# A minibinder on a strand and a helix of a DUF1643 domain-containing protein

## The starting design and how it sits

The target is a DUF1643 domain-containing protein from Flavobacteriaceae, and the binder is an 83-residue minibinder. The structures come from a model and the effects on binding are predicted from them; nothing here is measured, and whether any design really binds is unknown.

Target sequence: MIKWTYITNKDNSARYTLGKLGDKMLFFIGINPSTARPNDLDRTVTRVENFAFNNGYDGWLMLNVYPQRATNPKDMHLTKNADMHKEHIEQVKKFIQEQKNFDVCAAWGTEIDRRNYLKDCLKDLVEAIGYDTNWYCLHELTKFKHPRHPLYLPAKSKFSNFNIKEYLSHD

Starting design: QTKTVTLTMSFDDPFTEANIEKLVEELRKKMAEEGIDASDPAFKNAAGAVASAAKAALGRPNVKVTVQVEVTDDYPRQLITIQ

Predicted structure:
Amino acid sequence: MIKWTYITNKDNSARYTLGKLGDKMLFFIGINPSTARPNDLDRTVTRVENFAFNNGYDGWLMLNVYPQRATNPKDMHLTKNADMHKEHIEQVKKFIQEQKNFDVCAAWGTEIDRRNYLKDCLKDLVEAIGYDTNWYCLHELTKFKHPRHPLYLPAKSKFSNFNIKEYLSHD
Amino acid sequence: QTKTVTLTMSFDDPFTEANIEKLVEELRKKMAEEGIDASDPAFKNAAGAVASAAKAALGRPNVKVTVQVEVTDDYPRQLITIQ
Repeated sequence: MIKWTYITNKDNSARYTLGKLGDKMLFFIGINPSTARPNDLDRTVTRVENFAFNNGYDGWLMLNVYPQRATNPKDMHLTKNADMHKEHIEQVKKFIQEQKNFDVCAAWGTEIDRRNYLKDCLKDLVEAIGYDTNWYCLHELTKFKHPRHPLYLPAKSKFSNFNIKEYLSHD
Repeated sequence: QTKTVTLTMSFDDPFTEANIEKLVEELRKKMAEEGIDASDPAFKNAAGAVASAAKAALGRPNVKVTVQVEVTDDYPRQLITIQ
């Protein structure tokens, strides 16, 4: 049995969740969504699914720091769309309340530095997810201490513990 | 205001593209009953997601598809189950 979750805004300019539901979930947090939809995944989400299933999870969820669909992150809004962000956080909160068993993999990469509002969006998203789950990243941090994006990492990359509280404490 | 559309369909014979077309047409009818016509972005988004998800079941006998679409003024939420 395959159960997809897929939450977007009305005109599909934003994606809030995409995933396959299971009993033990792995939530990945990227920077922003591209084109993926149920059973029509892009390269990034295909790798997310493989990382989850190859590491003992039977479900996965792709989340993002900012919900705007843009294949190239340089096309993200120059300033935060406050309504889109608010809706994103509310939908993630609603979804999380339905989940009992999940871990989180931080995977947004260096693109979090591209817009000055992204760190604050991440803070709000982390508050919605909570701190009382296991946080991981893939491989090791970048030289600027960001968690790595899953694209182009080896399929057998190992998870490392990721200190989300320490990460958020740096300006 | 939340509008919720639920559709469940079962297909005993091996699942076909025509079955997907039927599924999308039934979704169109149910969403239209809630005032969401075929030109509405909410329908186009839901129909695309359902059709794409259902393709994973092509050729399988005894397919059961459950679609739940929640639509508010600002967003649709979809839960699509294929058994």

In the modelled complex, two parts of the binder do most of the work. Strand 3 lies along a target strand, with backbone hydrogen bonds linking binder Pro76, Gln78, Ile80 and Ile82 to target Thr8, Tyr6, Trp4 and Ile2. Helix 2 rests on target Tyr6 and the loop around target Pro38. At the edges, binder Asp40 forms a salt bridge with target Lys10, while binder Glu70 and Arg77 reach charged residues on a target helix.

Each variant below carries substitutions made on the incumbent, the best design so far. It replaces the incumbent only if it is predicted to be better. Try to guess each answer before reading it.

## Helix 2 and the nearby loops

What if A53W, on helix 2, is combined with Q78L, on strand 3?

Prediction: this variant is severely damaging, and the incumbent stays. Binder Ala53 sits close to target Trp4, Pro38 and Asn39 with little real contact, while Gln78 packs on target Tyr6 and pairs with its backbone. The model finds no reliable placement for the variant. Tryptophan's bulk at 53 is a plausible cause, but the pair leaves it unproven.

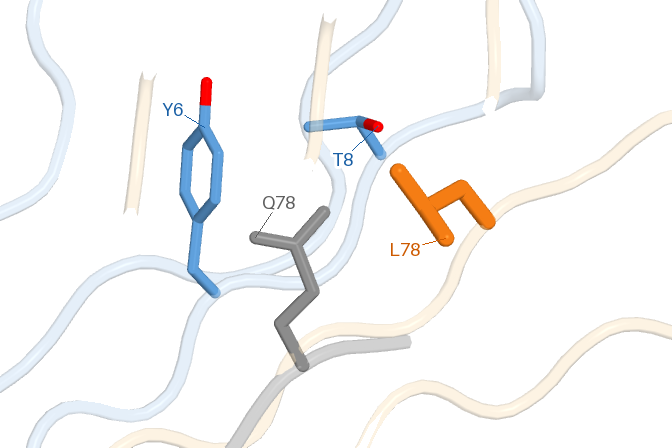
Q78L, laid onto the earlier design's pose near target Tyr6 and Thr8, with the old side chain gray, the new one orange and the target blue. Each close-up shows one of several predicted models, with close polar atoms joined by dashes; the discussion ignores those that don't recur across predictions.

What if G48W, on helix 2, joins D74E, in the loop before strand 3?

Prediction: the pair is damaging, though less drastically, so the incumbent is kept. Trp48 now packs on target Arg37, which Gly48 only approached, and Glu74 keeps Asp74's backbone hydrogen bond with target Lys10. Elsewhere, binder Asp40 loses its salt bridge with that lysine. These contacts do not clearly explain the decline.

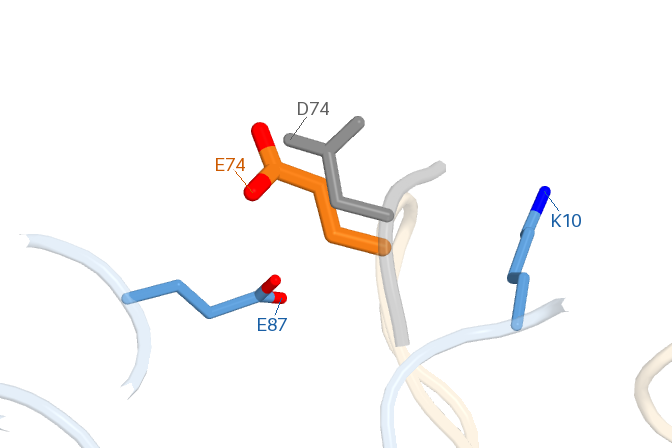
D74E, shown with target Lys10 and Glu87.

What if two helix 2 alanines change together, as A49E and A53S?

Prediction: severely damaging; the incumbent is unchanged. Ala49 packs on target Tyr6 and Pro38, and Ala53 lies beside the same loop. With the variant, the model loses confidence in the whole arrangement. A larger, charged glutamate probably suits the Tyr6 and Pro38 surface poorly, but the share of A53S cannot be separated.

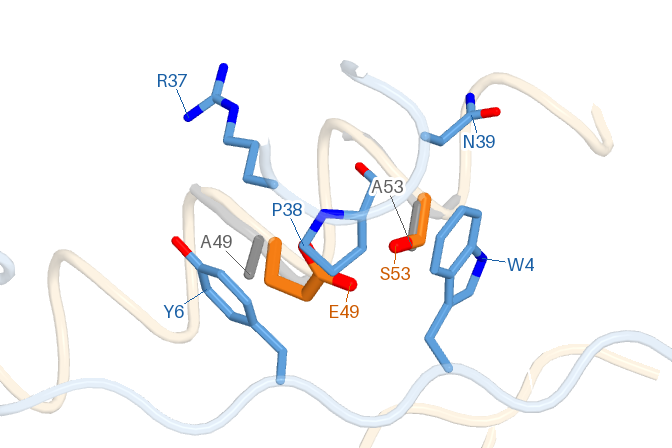
A49E and A53S, laid onto the earlier design's pose, with target Trp4, Tyr6, Arg37, Pro38 and Asn39.

What if D40K, in the loop before helix 2, is paired with S52H, on the helix?

Prediction: again severely damaging, and the incumbent holds. Asp40 forms a salt bridge with target Lys10. Ser52 packs on target Arg37, its side chain hydrogen-bonds to the backbone of target Pro38, and its own backbone bonds to target Asn39. No dependable pose remains to show what replaces these contacts. Lysine at 40 would likely repel Lys10, though either substitution could be responsible.

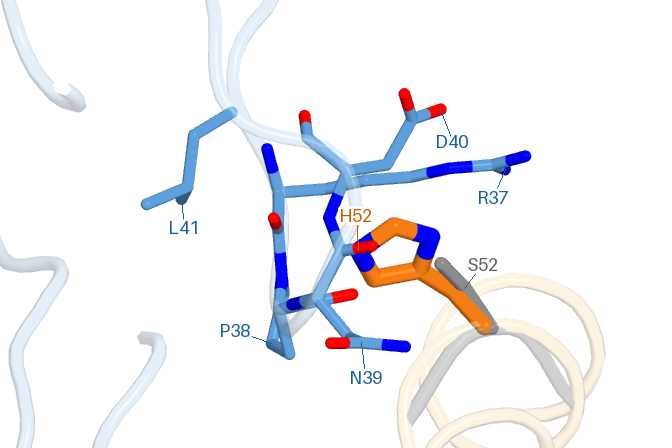
S52H, laid onto the earlier design's pose, with target Arg37, Pro38, Asn39, Asp40 and Leu41.

What if A53Q, on helix 2, comes with D74S, in the loop?

Prediction: this combination is severely damaging, so nothing is carried forward. Ala53 is the small residue beside target Trp4, Pro38 and Asn39; Asp74 shares a backbone hydrogen bond with target Lys10. The model cannot place the variant convincingly. Glutamine may be too large for the space at 53, but D74S is not ruled out.

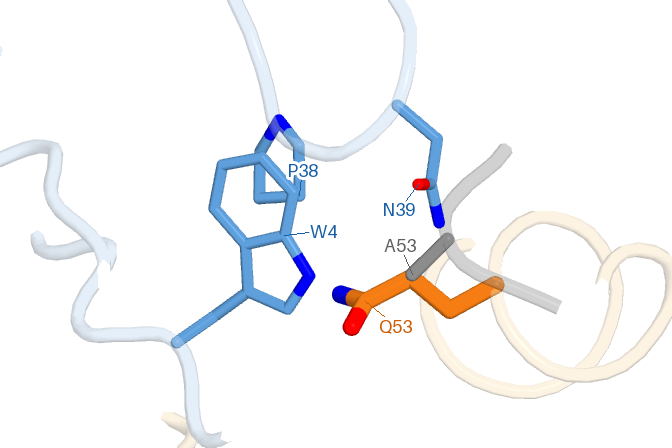
A53Q, shown with target Trp4, Pro38 and Asn39.

## Across the helix and the pairing strand

What if A49S, on helix 2, is combined with T81I, on strand 3?

Prediction: the pair is tolerated, with no meaningful change, and the incumbent remains. Ser49 still packs on target Tyr6 and Pro38, and Ile81 still packs on target Met1 and Lys3. Some contacts disappear elsewhere: Asn45 with target Asn12, Ser52 with target Arg37, and the salt bridge from Glu70 to target Lys94. Serine is nearly as small as alanine, which may be why position 49 accepts it.

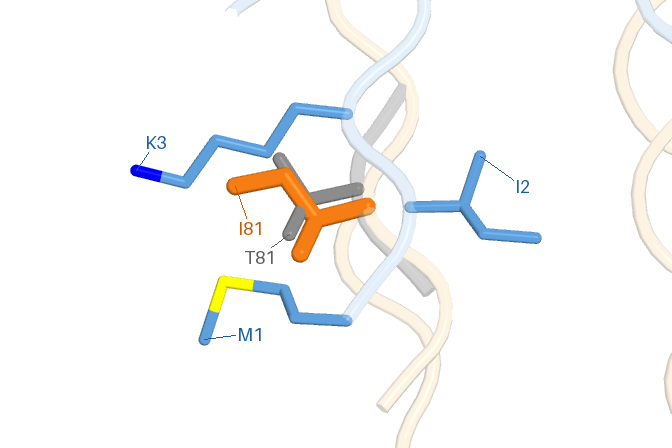
T81I, shown with target Met1, Ile2 and Lys3.

What if P41D, at the start of helix 2, joins R77V, on strand 3?

Prediction: severely damaging, leaving the incumbent in place. Pro41 packs on target Lys10 and Asp11. Arg77 packs on target Ile7 and forms a salt bridge with target Glu98, despite lying near the like-charged target Lys94. The variant has no trustworthy pose. Valine has no charge with which to answer Glu98, a likely weakness, but P41D may also contribute.

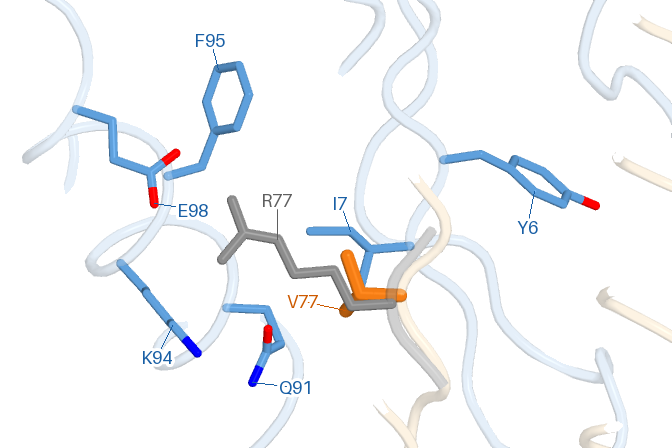
R77V, laid onto the earlier design's pose, with target Tyr6, Ile7, Gln91, Lys94, Phe95 and Glu98.

What if D37A, in a loop, is made together with A53G, on helix 2?

Prediction: this variant is advantageous, by a plain margin, and becomes the new incumbent. Position 37 has no steady target contact before or after. Gly53, however, gains a backbone hydrogen bond with target Pro38, and binder Ile80 now packs on target Trp4. Having no side chain, glycine may allow a closer approach, although the two substitutions were not tested apart.

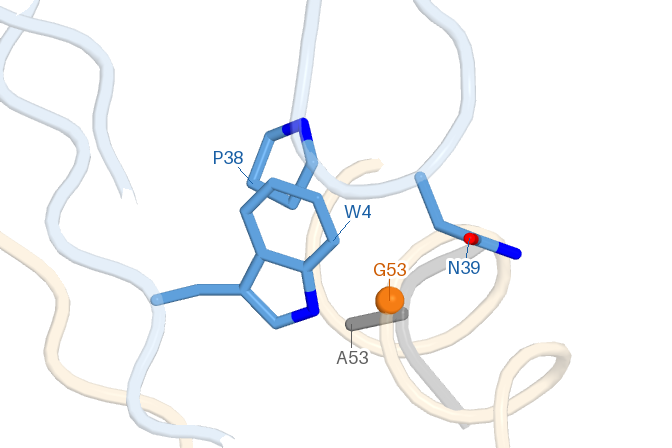
A53G, shown with target Trp4, Pro38 and Asn39.

What if the new incumbent takes N45G, on helix 2, and Q78D, on strand 3?

Prediction: severely damaging; both substitutions are dropped. In this incumbent, Asn45 hydrogen-bonds to target Thr8 and Asn12, and Gln78 pairs with the backbone of target Tyr6. The model offers no firm placement for the variant. Glycine cannot replace the asparagine side chain's hydrogen bonds, which may matter, but the effect of Q78D remains entangled with it.

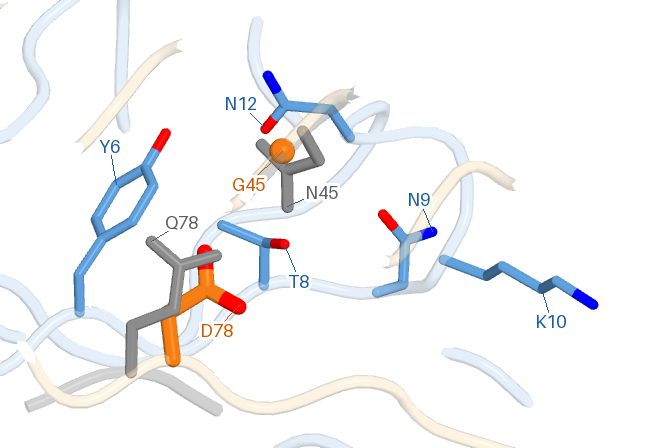
N45G and Q78D, laid onto the earlier design's pose, with target Tyr6, Thr8, Asn9, Lys10 and Asn12.

What if strand 3 receives both Q78R and I82P?

Prediction: the pair is severely damaging, and the incumbent survives. Gln78 and Ile82 share backbone hydrogen bonds with target Tyr6 and Ile2. In the variant, the predicted complex is too uncertain to interpret. Proline's backbone has one fewer hydrogen-bonding group and often disrupts strands, so I82P is a reasonable suspect, not a proven one.

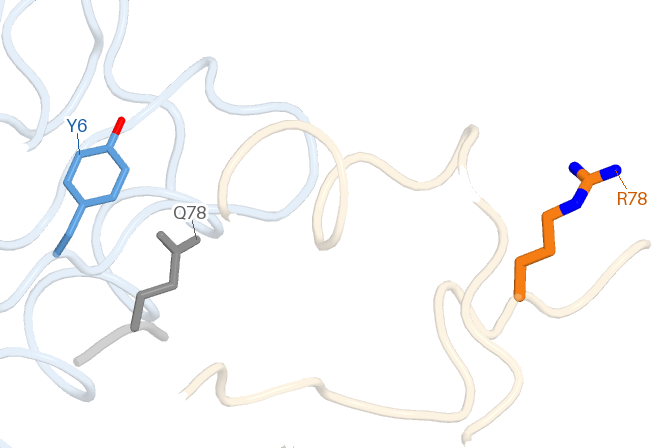
Q78R, laid onto the earlier design's pose near target Tyr6.

## Along strand 3 and the loops beside it

What if P76V and T81I are introduced together on strand 3?

Prediction: strongly advantageous; this variant becomes the incumbent. Pro76 packs on target Asn9, whereas Val76 packs on target Lys10 and pairs with the backbone of target Thr8. Ile81 keeps Thr81's packing on target Met1 and Lys3. Asn45 also gains a side-chain hydrogen bond to the backbone of target Asn9, although Asp74 loses its bond with Lys10 and Tyr75 its packing on Asn9. Valine's fuller backbone hydrogen-bonding ability may help, but the gain belongs to the pair.

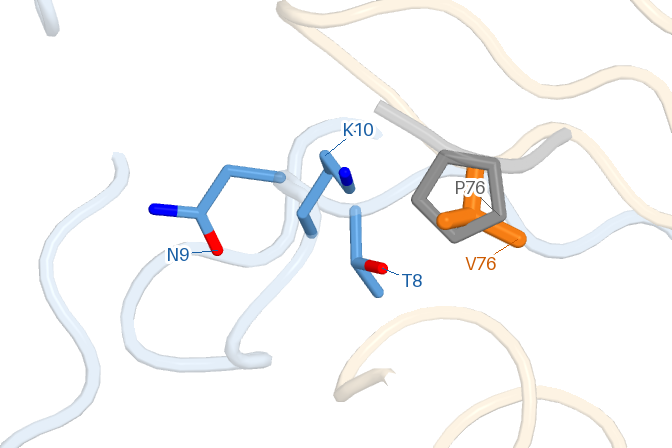
P76V, shown with target Thr8, Asn9 and Lys10.

What if D74R, in the loop, is combined with Q78V, on strand 3?

Prediction: tolerated, with essentially no change, so the incumbent stays. Asp74 packs on target Glu87 despite the matching charge. Arg74 forms a salt bridge there but comes near target Lys94, another positive charge; these effects may offset each other. Val78 preserves both the backbone pairing and the packing with target Tyr6.

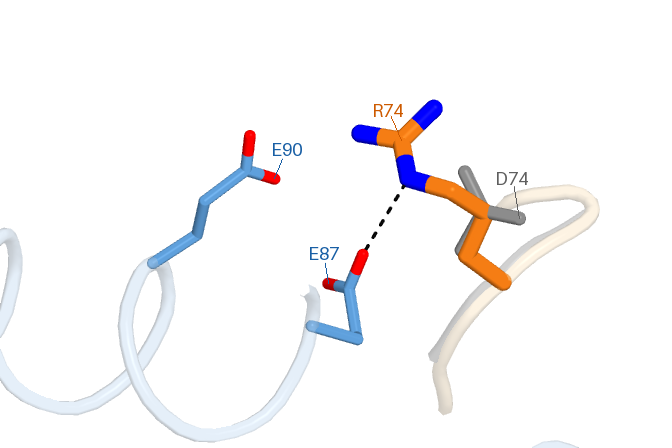
D74R, shown with target Glu87 and Glu90.

What if D40N, before helix 2, joins Q83K, at the end of strand 3?

Prediction: the variant is tolerated, but the incumbent is not replaced. Asn40 gives up the salt bridge with target Lys10 and merely sits near it. Lys83 continues to pack on target Met1, as Gln83 does. The Asp40 salt bridge may therefore add little in this setting.

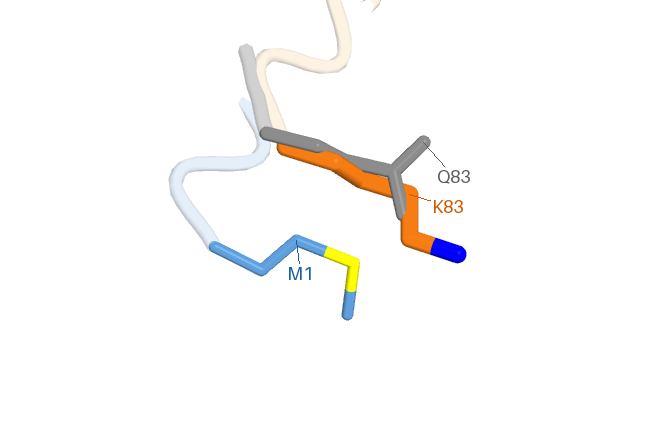
Q83K, shown with target Met1.

What if strand 3 takes V76L together with Q78V?

Prediction: no real difference; the pair is tolerated and the incumbent continues. Leu76 retains the backbone bond with target Thr8 but loses packing on target Lys10, while Val78 keeps its contacts with target Tyr6. Asp40 loses its salt bridge, as Asn45 gains a hydrogen bond to the backbone of Lys10 and Ser52 packs on target Arg37. Preserved strand pairing plausibly explains the tolerance.

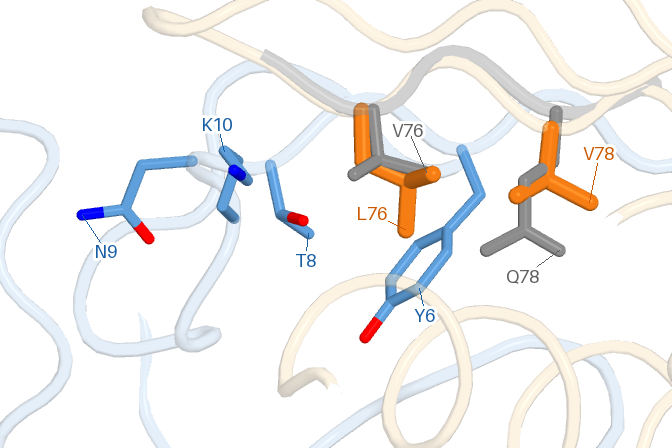
V76L and Q78V, shown with target Tyr6, Thr8, Asn9 and Lys10.

What if Y75F and R77K are made on strand 3?

Prediction: these substitutions are tolerated, with the incumbent retained. Phe75 packs on target Gln91 much as Tyr75 does. Lys77 still packs on target Ile7 and keeps the salt bridge with target Glu98, probably because it preserves arginine's positive charge.

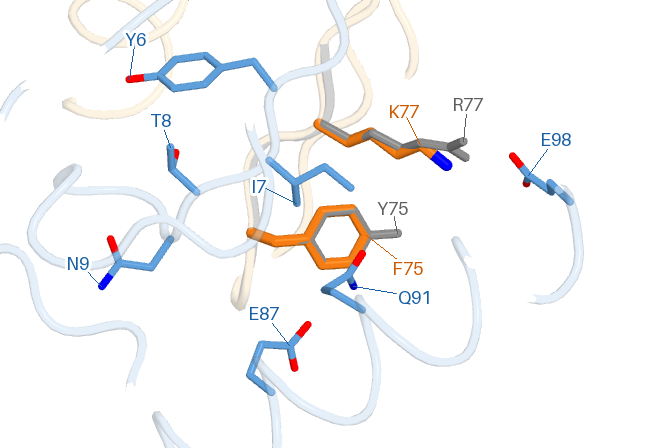
Y75F and R77K, shown with target Tyr6, Ile7, Thr8, Asn9, Glu87, Gln91 and Glu98.

What if D73G, in the loop, accompanies Q78M, on strand 3?

Prediction: tolerated once more, without displacing the incumbent. Residue 73 stays at the fringe of target Lys10 either way. Met78 maintains the backbone bond and packing with target Tyr6, suggesting that a polar side chain is not essential at 78.

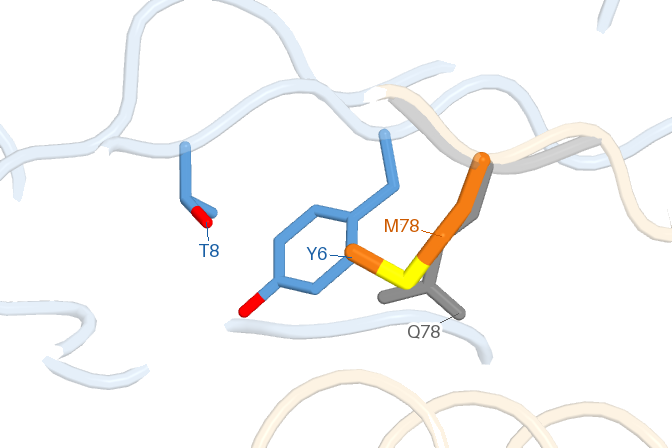
Q78M, shown with target Tyr6 and Thr8.

## Where the helix meets the strand

What if G53D, on helix 2, is paired with L79F, on strand 3?

Prediction: severely damaging; the incumbent keeps its glycine and leucine. Gly53 shares a backbone hydrogen bond with target Pro38, and Leu79 lies at the margin of target Lys3, Trp4 and Leu21. The variant yields no convincing pose. Aspartate adds bulk and charge beside the loop, a possible cause, but the larger Phe79 could also be at fault.

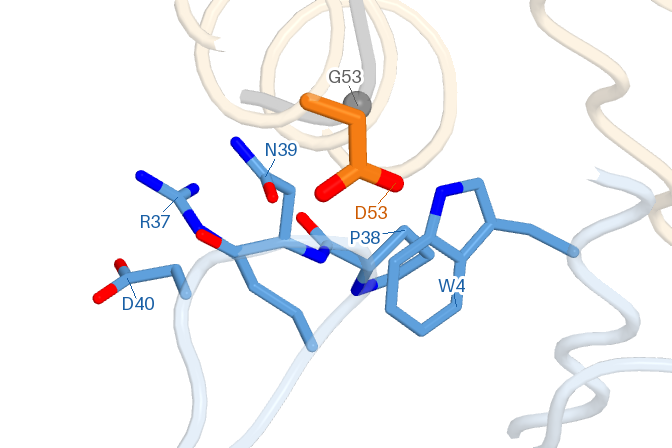
G53D, laid onto the earlier design's pose, with target Trp4, Arg37, Pro38, Asn39 and Asp40.

What if A56V, on helix 2, is combined with Y75S, on strand 3?

Prediction: the variant is tolerated, and the incumbent stands. Val56 packs on target Ile2, which Ala56 only approaches. Ser75 replaces tyrosine's packing on target Gln91 with a hydrogen bond. Arg77 gains packing on target Lys94, while Ile80 loses packing on target Pro38. These modest exchanges may balance out.

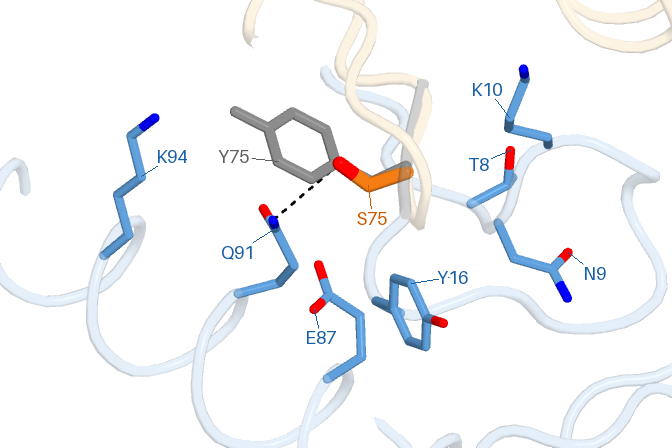
Y75S, shown with target Thr8, Asn9, Lys10, Tyr16, Glu87, Gln91 and Lys94.

## What this target wants from a binder

The best design is the incumbent carrying D37A, A53G, P76V and T81I. It is predicted to be strongly advantageous over the start.

Final design: QTKTVTLTMSFDDPFTEANIEKLVEELRKKMAEEGIAASDPAFKNAAGAVASGAKAALGRPNVKVTVQVEVTDDYVRQLIIIQ

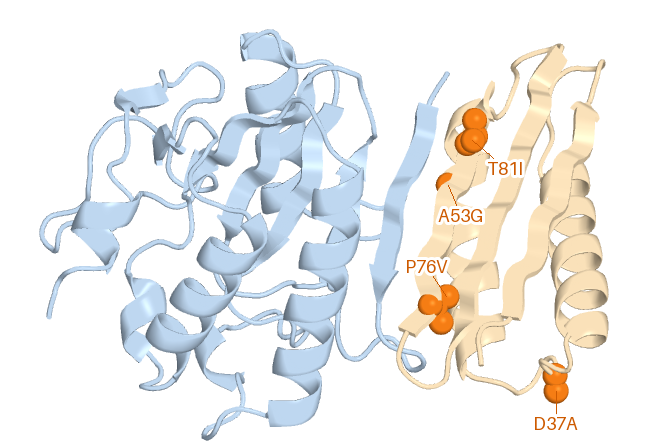
The whole final complex, with the target pale blue, the binder pale orange and the side chains that differ from the start as orange spheres.

The predictions favor a binder strand that keeps its backbone paired with target Ile2, Trp4, Tyr6 and Thr8. Position 76 does well with valine and accepts leucine. Position 78 accepts glutamine, valine or methionine; leucine, aspartate and arginine appear only in failed pairs, so their own effects are unsettled. Proline at 82 is best avoided, with the same caution. Isoleucine at 81 fits beside target Met1 and Lys3.

On helix 2, small residues are favored next to the target's Pro38 loop: alanine or serine at 49, and glycine at 53. Every larger residue tried at 53 belongs to a failed pair, so bulk there looks risky. Keeping Asn45 and Ser52 is prudent, since their hydrogen bonds reach the target and the variants that replace them fail, though never alone.

At the edge, a positive charge at 77 suits target Glu98. Position 75 is more permissive, accepting tyrosine, phenylalanine or serine. The salt bridge from Asp40 to target Lys10 seems dispensable, but a lysine at 40 risks repulsion. The overall lesson is to protect the strand pairing first, keep the helix slim where it meets the loop, and treat the charged rim as adjustable, with care at 77.